# Side-chain changes in a nanobody directed at a UspA domain

The target is a UspA domain-containing protein from an unclassified Micavibrio. The site lies across a helix, the loop that follows it and a neighbouring strand, and offers a largely aromatic and aliphatic surface.

Target sequence: MDEIERAEEKLMIKDGGVYLLVVDQSSEFKNALRTAAAYASSHNAHVALLEVIEEPGFQQWGAVEAQMIQEARKKSEEHLWDAAQLLYDIGCPYPSFYIEAGNSQEALLRVLDDDHDVRALVLAASPSSNPLISYFSGKGLSNLKVPLFIIPE

Starting nanobody: QVQLVESGGGLVQAGGSLRLSCAASGFISSVWRMEWYRQAPGKEREGLADIFIRGHGTRYADSVKGRFTISRDNAKNTVYLQMNSLKPEDTAVYYCNVDGFAIGGRNANYWGQGTQVTVSA

Folding the sequences together gives this model.
């Protein structure tokens, strides 16, 4: 087995599963990413990144709505690309990606229901309240079926 | 969808060189990484090299490091594999693979049809 294939197998498919990190624009995200990658590596797992793109609420204004959708998708792809580059630069496994549209809470729950390899959920703590943190600290606690790591700056 | 077309394979004597190309089309903006793999008859597919399309960085398998070089031409949406000092063991079908973003699930992988490389003793 050559090194690329073995490295990718070790990095992408590991018996320790997946650490799912929700991408956001907070200053805490880069530290959360590094921390998630370190934890995943110590448990023979890898990182998956979830980016949720906001669905437009305006269904009727074609050209403006289309431009807003295109800009949101471009921004989401840039975030994921930047994260992959950061992990590459520090020698970590390639992440896998989820791009979902719509509500962040519903998208996250859908991914957790669909991906049985997820062993942990990772969220960056922001200076302002993170709705997902509030959700899983309160009424959403019964829907949390894996450990939740909240990573401060 | 992303479509991939490999080219540049052929018959070459041991010690020779070939340059493979992998041209991508379709949703090009969604592609962030391209990879080269090969599969010899009766063997498992093995990864050889990868390159970031939207950044920097290359990785190589030890079996080809120093002999093969991956490079890109983003204007042509094409990635190359320069293969030098070829050995009969390098005989295989060579495939490119890309990682692209897809909405509603995990990132997508797209494979080309492959190009045959035969290295004669």
């Amino acid at each position: 087995m050559d090194e690329i294939e073995r490295a990718e197998e070790k990095l992408m498919i590991k018996d320790g599963g997946v650490y799912l990190l929700v991408v956001d624009q907070s200053s805490e995200f880069k530290n959360a990413l590094r921390t998630a990658a370190a934890y995943a590596s110590s448990h023979n797992a890898h990182v998956a990144l979830l980016e949720v793109i906001e669905e437009p609420g305006f269904q009727q204004w074609g050209a403006v709505e289309a431009q807003m959708i295109q800009e949101a998708r471009k921004k989401s792809e840039e975030h994921l690309w930047d994260a992959a580059q950061l992990l590459y630069d520090i020698g970590c496994p390639y992440p896998s990606f989820y791009i979902e549209a719509g509500n962040s809470q519903e998208a996250l729950l859908r991914v957790l229901d669909d991906d049985h390899d997820v062993r942990a959920l990772v969220l960056a703590a922001s200076p302002s309240s993170n709705p997902l943190i509030s959700y899983f600290s309160g009424k959403g606690l019964s829907n949390l079926k894996v450990p939740l790591f909240i990573i401060p700056e | 969808q992303v479509q991939l077309v490999e080219s540049g394979g052929g018959l070459v004597q041991a010690g020779g060189s070939l340059r493979l190309s992998c041209a991508a089309s379709g949703f090009i903006s969604s592609v962030w990484r391209m990879e080269w793999y090969r599969q010899a008859p009766g063997k498992e597919r093995e990864g050889l090299a990868d390159i970031f399309i939207r950044g920097h960085g290359t990785r190589y398998a030890d079996s080809v490091k120093g002999r093969f070089t991956i490079s890109r031409d983003n204007a042509k949406n094409t990635v190359y594999l320069q293969m030098n000092s070829l050995k009969p063991e390098d005989t295989a079908v060579y495939y490119c693979n890309v990682d692209g973003f897809a909405i509603g699930g995990r990132n997508a992988n797209y494979w080309g049809q492959g190009t045959q490389v035969t290295v004669s003793a």

Residues are numbered sequentially along each chain, without an antibody numbering scheme. All structures and binding effects described here are computed, and none is measured. Each step alters the best design so far, called the incumbent.

## 1. Asn109 to His

With CDR3 Asn109 changed to His, the nanobody is predicted to bind far more strongly than the starting design. Neither side chain contacts the target steadily, so the benefit is probably indirect. The pose shifts: binder Arg54 and Arg106 gain salt bridges to target Glu78 and Asp117, and binder His56 settles against target Tyr88. His109 is carried forward.

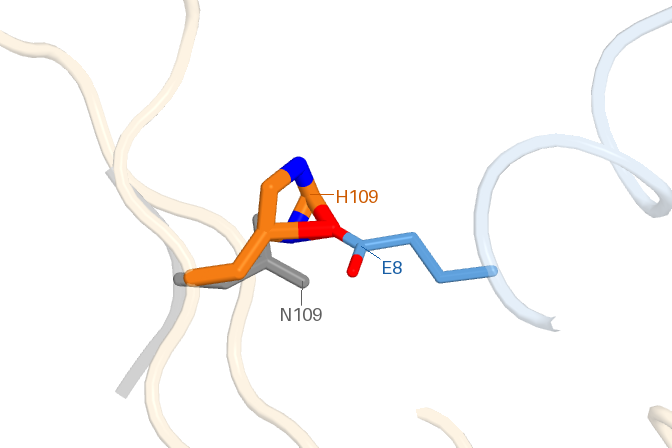
Asn109 to His near target Glu8, with the old side chain gray, the new one orange and target residues blue. These views use one predicted model apiece and draw its polar contacts as dashes; only those that persist from model to model count as bonds in the text.

## 2. Ile103 to Glu

Computed binding strength for the CDR3 Ile103 to Glu variant is far below the incumbent's. The isoleucine rests against target Arg73 and Ile99, whereas the variant finds no reliable pose. Glutamate might pair with the arginine, but in this arrangement nonpolar packing seems to matter more. The change is discarded.

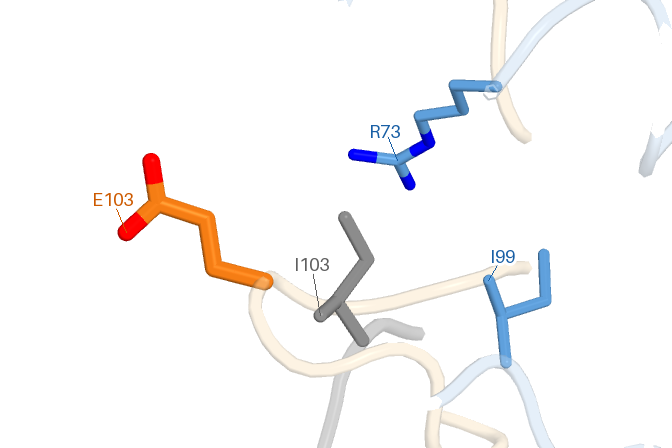
Ile103 to Glu, laid onto the earlier pose, with target Arg73 and Ile99.

## 3. Ile103 to Pro

Changing Ile103 to Pro brings much poorer predicted binding, again without a credible pose. Proline is nonpolar, but it has less reach and constrains the backbone, so it may also fail to preserve the packing on target Arg73 and Ile99. Ile103 stays.

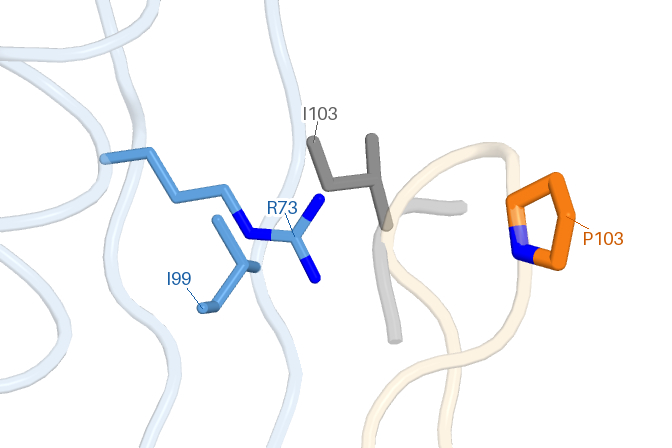
Ile103 to Pro, laid onto the earlier pose, with target Arg73 and Ile99.

## 4. Phe52 to Leu and Gly104 to Thr

Carrying Phe52 to Leu in CDR2 and Gly104 to Thr in CDR3, the variant is expected to associate more readily than the incumbent. Leucine keeps the packing on target Tyr88 and Tyr94 but gives up Ala84 and Gln85. Threonine only grazes target Ile99, losing the glycine's backbone hydrogen bond.

As the pose shifts, binder Asp50 transfers its hydrogen bond from target Tyr94 to Tyr88, and the backbone of binder Gly57 also bonds to Tyr88. This may outweigh the losses, which include the salt bridge from binder Arg54. Both changes are kept, although neither can be credited alone.

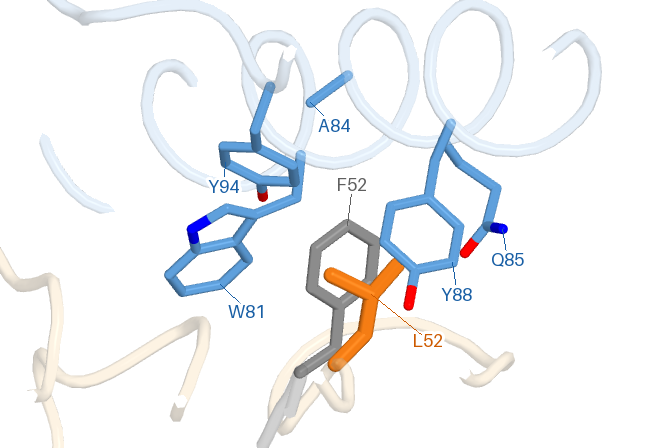
Phe52 to Leu, with target Trp81, Ala84, Gln85, Tyr88 and Tyr94.

## 5. Ile51 to Trp

With CDR2 Ile51 changed to Trp, modelled binding is far weaker than the incumbent's. The isoleucine only brushes target Tyr88, and the variant has no dependable pose. The bulky indole plausibly disturbs its binder neighbours, Asp50 and Leu52, which both engage that tyrosine. Ile51 is retained.

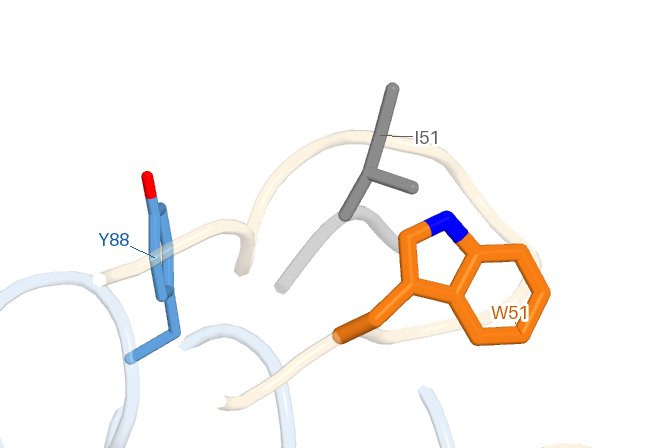
Ile51 to Trp, with target Tyr88.

## 6. Phe101 to His and Gly105 to Tyr

Predicted affinity falls steeply when Phe101 becomes His and Gly105 becomes Tyr, both in CDR3. The phenylalanine lies against target Glu77, Leu80, Phe97 and Ile99, and the glycine forms a backbone hydrogen bond with Ile99. No convincing pose remains. A more polar ring on this largely nonpolar patch, or new bulk beside the strand, could be responsible. Neither change is kept.

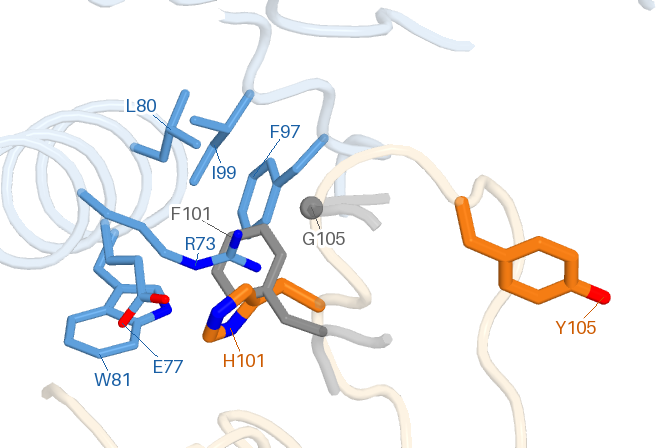
Phe101 to His and Gly105 to Tyr, laid onto the earlier pose, with target Arg73, Glu77, Leu80, Trp81, Phe97 and Ile99.

## 7. Asp50 to Glu and Phe101 to Leu

The result of changing CDR2 Asp50 to Glu together with Phe101 to Leu is poorer predicted binding. Glutamate still packs and hydrogen-bonds with target Tyr88, but the backbone bonds from binder positions 50 and 57 disappear. Leucine reaches only target Ile99, suggesting that hydrophobicity alone cannot replace the broad ring. The shifted pose gives binder Arg59 new contacts but brings binder Arg106 near the like charge of target Arg110. The incumbent stands.

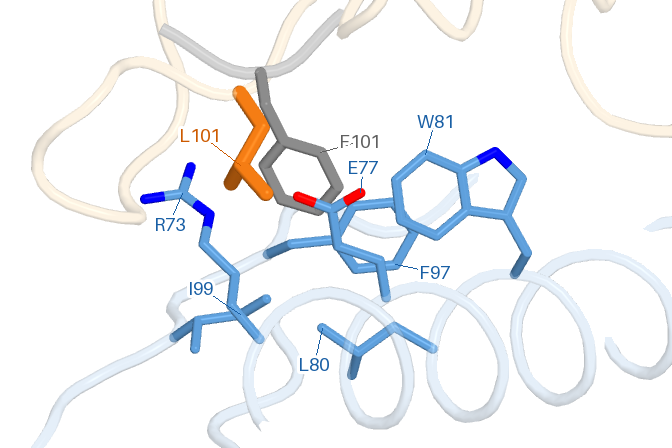
Phe101 to Leu, with target Arg73, Glu77, Leu80, Trp81, Phe97 and Ile99.

## 8. Arg106 to Leu

The CDR3 Arg106 to Leu variant is expected to associate much less readily than the incumbent. Arginine lies along target Tyr98 and forms salt bridges with Glu100 and Asp114. Leucine cannot answer those negative charges, which may explain why no pose is assigned with confidence. Arg106 stays.

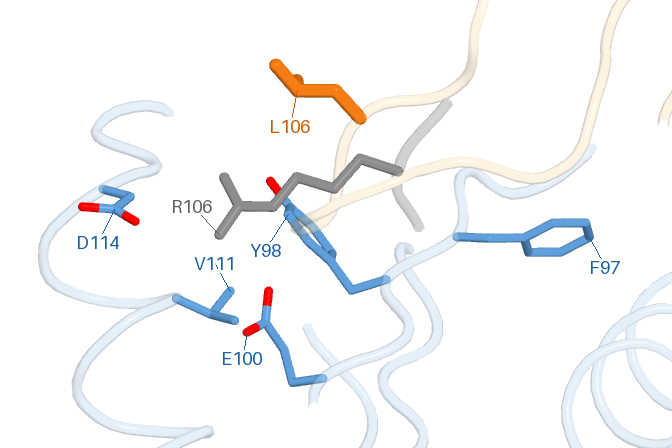
Arg106 to Leu, laid onto the earlier pose, with target Phe97, Tyr98, Glu100, Val111 and Asp114.

## 9. Ile103 to Glu

Applied to the present incumbent, Ile103 to Glu is predicted to strengthen binding. The context differs from step 2, because in the design from step 4 the isoleucine has no steady target contact. Glutamate therefore sacrifices no interface packing and may suit an exposed position better. It only skims target Ile4, so contacts do not explain the gain. Glu103 is carried forward.

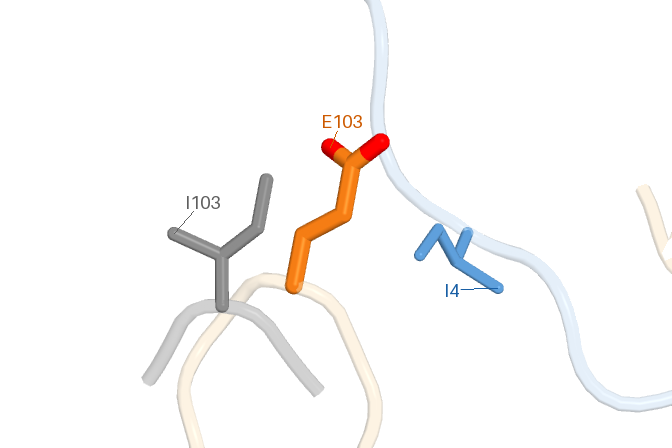
Ile103 to Glu, with target Ile4.

## 10. Asp50 to Arg and Phe101 to Asp

Computed binding strength is far lower with Asp50 changed to Arg and Phe101 to Asp, and no reliable pose emerges. The first change puts a long cation in place of the short acid that bonds to target Tyr88. The second replaces the ring with a carboxylate beside target Phe97, Ile99 and the acidic Glu77. Either could be damaging, and both are dropped.

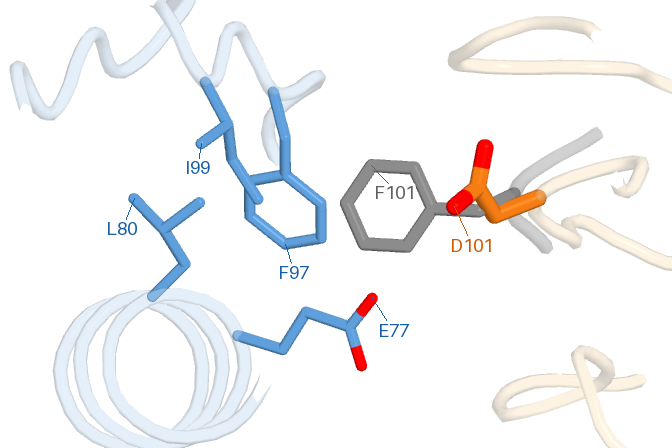
Phe101 to Asp, laid onto the earlier pose, with target Glu77, Leu80, Phe97 and Ile99.

## 11. Gly105 to Leu and Tyr110 to His

Changing Gly105 to Leu and Tyr110 to His in CDR3 gives poorer modelled binding. The glycine now just grazes target Arg73, whereas leucine packs against Arg73 and Ile99 and forms a backbone bond with the latter. Position 110 makes no steady contact in either form. The pose shifts and binder Asp99 meets target Tyr94, but these gains leave the decline unexplained. The pair is set aside.

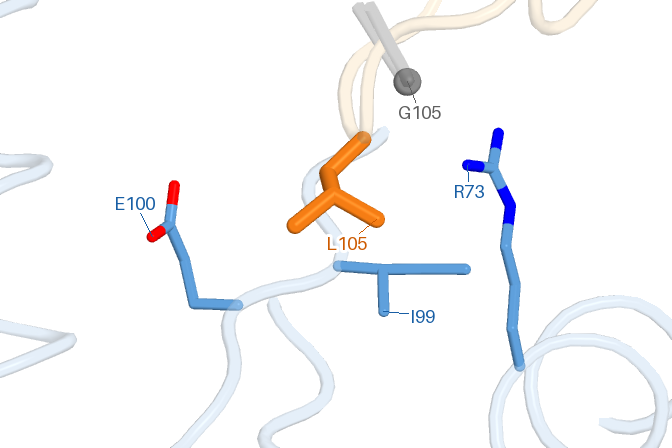
Gly105 to Leu, with target Arg73, Ile99 and Glu100.

## 12. Gly55 to Ser

With CDR2 Gly55 changed to Ser, the variant is expected to associate far less readily. Serine turns a glancing contact with target Gln85 into a hydrogen bond. However, the pose shifts, and despite gains elsewhere, binder Asp50 and His56 lose their backbone bonds to target Tyr88 and Gln85, respectively. The loop may need a conformation that glycine adopts most easily. Gly55 remains.

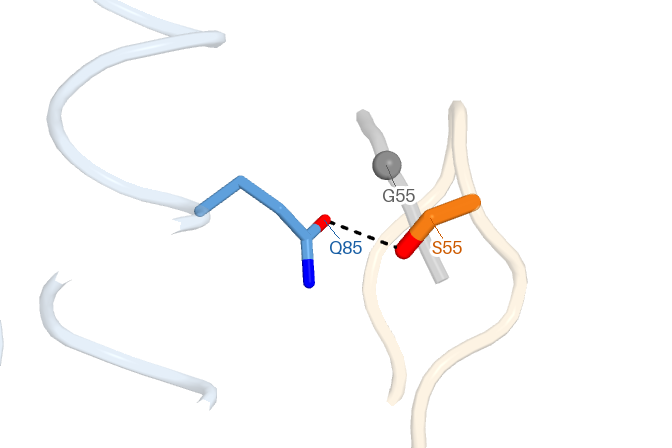
Gly55 to Ser, with target Gln85.

## 13. Glu103 to Arg and Thr104 to Tyr

The variant combining Glu103 to Arg with Thr104 to Tyr is predicted to bind less strongly than the incumbent. Both residues replace ones with little or no target contact. In a shifted pose, arginine makes a backbone hydrogen bond with target Arg73, and tyrosine covers target Ile99, Glu100 and Ala101. The added contacts do not account for the loss, although bringing two arginines together may carry a cost. Neither change is adopted.

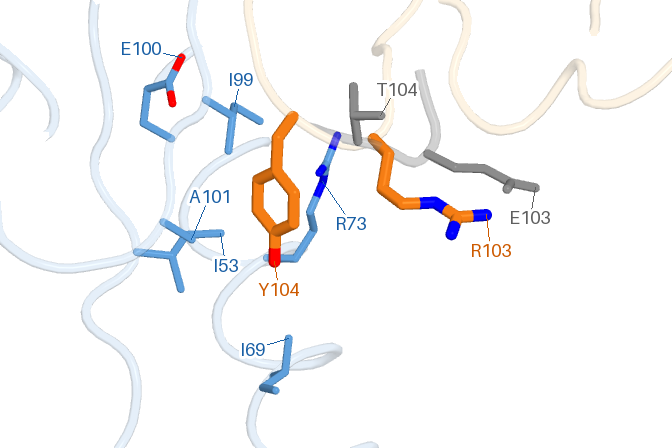
Thr104 to Tyr and Glu103 to Arg, with the old binder laid onto the new pose, near target Arg73, Ile99, Glu100 and Ala101.

## 14. Gly55 to Tyr

Modelled affinity for the Gly55 to Tyr variant is far below the incumbent's. Tyrosine reaches well beyond the glycine, packing on target Trp81 and Gln85 and hydrogen-bonding to Asp82. Yet, as with serine, the pose shifts and binder Asp50 loses its backbone bond to target Tyr88. That a small and a large side chain share this effect suggests that the loop's geometry depends on glycine, which is kept.

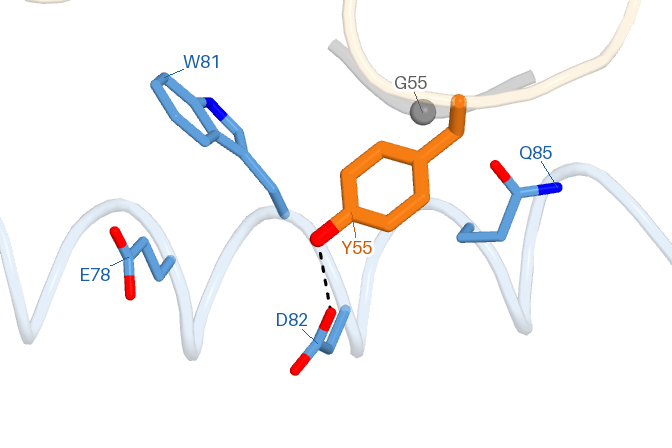
Gly55 to Tyr, with target Glu78, Trp81, Asp82 and Gln85.

## 15. Asp50 to Gly and Glu103 to Lys

Changing Asp50 to Gly and Glu103 to Lys yields much poorer predicted binding and no credible pose. Glycine removes the side chain that engages target Tyr88, while lysine reverses the charge at a position only grazing target Ile4. Their effects cannot be separated, and both are discarded.

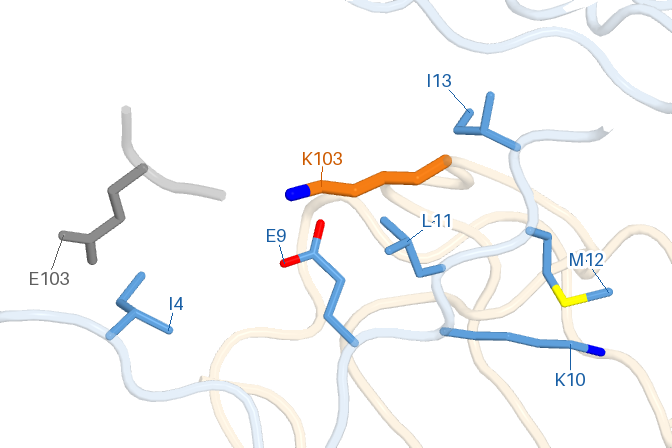
Glu103 to Lys, laid onto the earlier pose, with target Ile4, Glu9, Lys10, Leu11, Met12 and Ile13.

## What the target asks of a binder

The best design is that of step 9, combining Leu52, Glu103, Thr104 and His109. Its interface is modelled with confidence, and it is predicted to bind far better than the starting nanobody.

Final sequence: QVQLVESGGGLVQAGGSLRLSCAASGFISSVWRMEWYRQAPGKEREGLADILIRGHGTRYADSVKGRFTISRDNAKNTVYLQMNSLKPEDTAVYYCNVDGFAETGRNAHYWGQGTQVTVSA

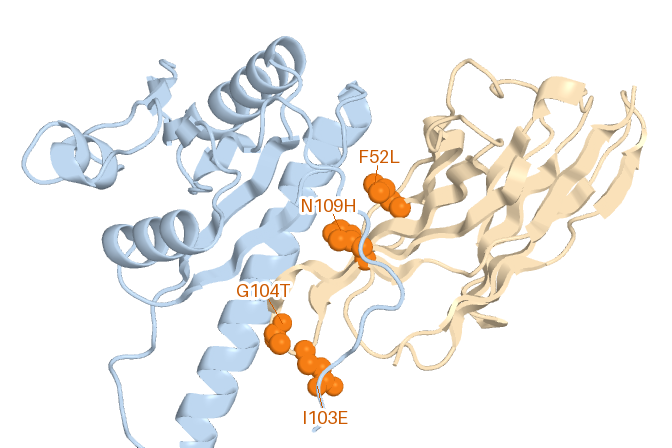
The final complex, with the target pale blue, the binder pale orange and side chains that differ from the start as orange spheres.

The predictions favor a binder that surrounds the target's aromatic residues. Target Tyr88 is held by hydrogen bonds from binder Asp50, Gly57 and Arg59, and by nonpolar packing from Leu52. Binder Trp32 spans target Trp81, Tyr94 and Phe97, supported by Arg33 on Tyr94 and by Ser30 and Arg54 on Trp81. In CDR3, Phe101 covers target Glu77, Phe97 and Ile99, while Asn107 bonds to the backbone of Phe97.

A short acid at binder position 50 and a broad nonpolar ring at 101 appear preferable, although both were altered only in paired changes. The models also favor glycine at 55 and histidine at 109, and glutamate at 103 once that position is free of packing duties. They argue against a bulky ring at 51, against removing the charge at 106 while it pairs with target acids, and against adding contacts at the expense of the hydrogen bonds around target Tyr88.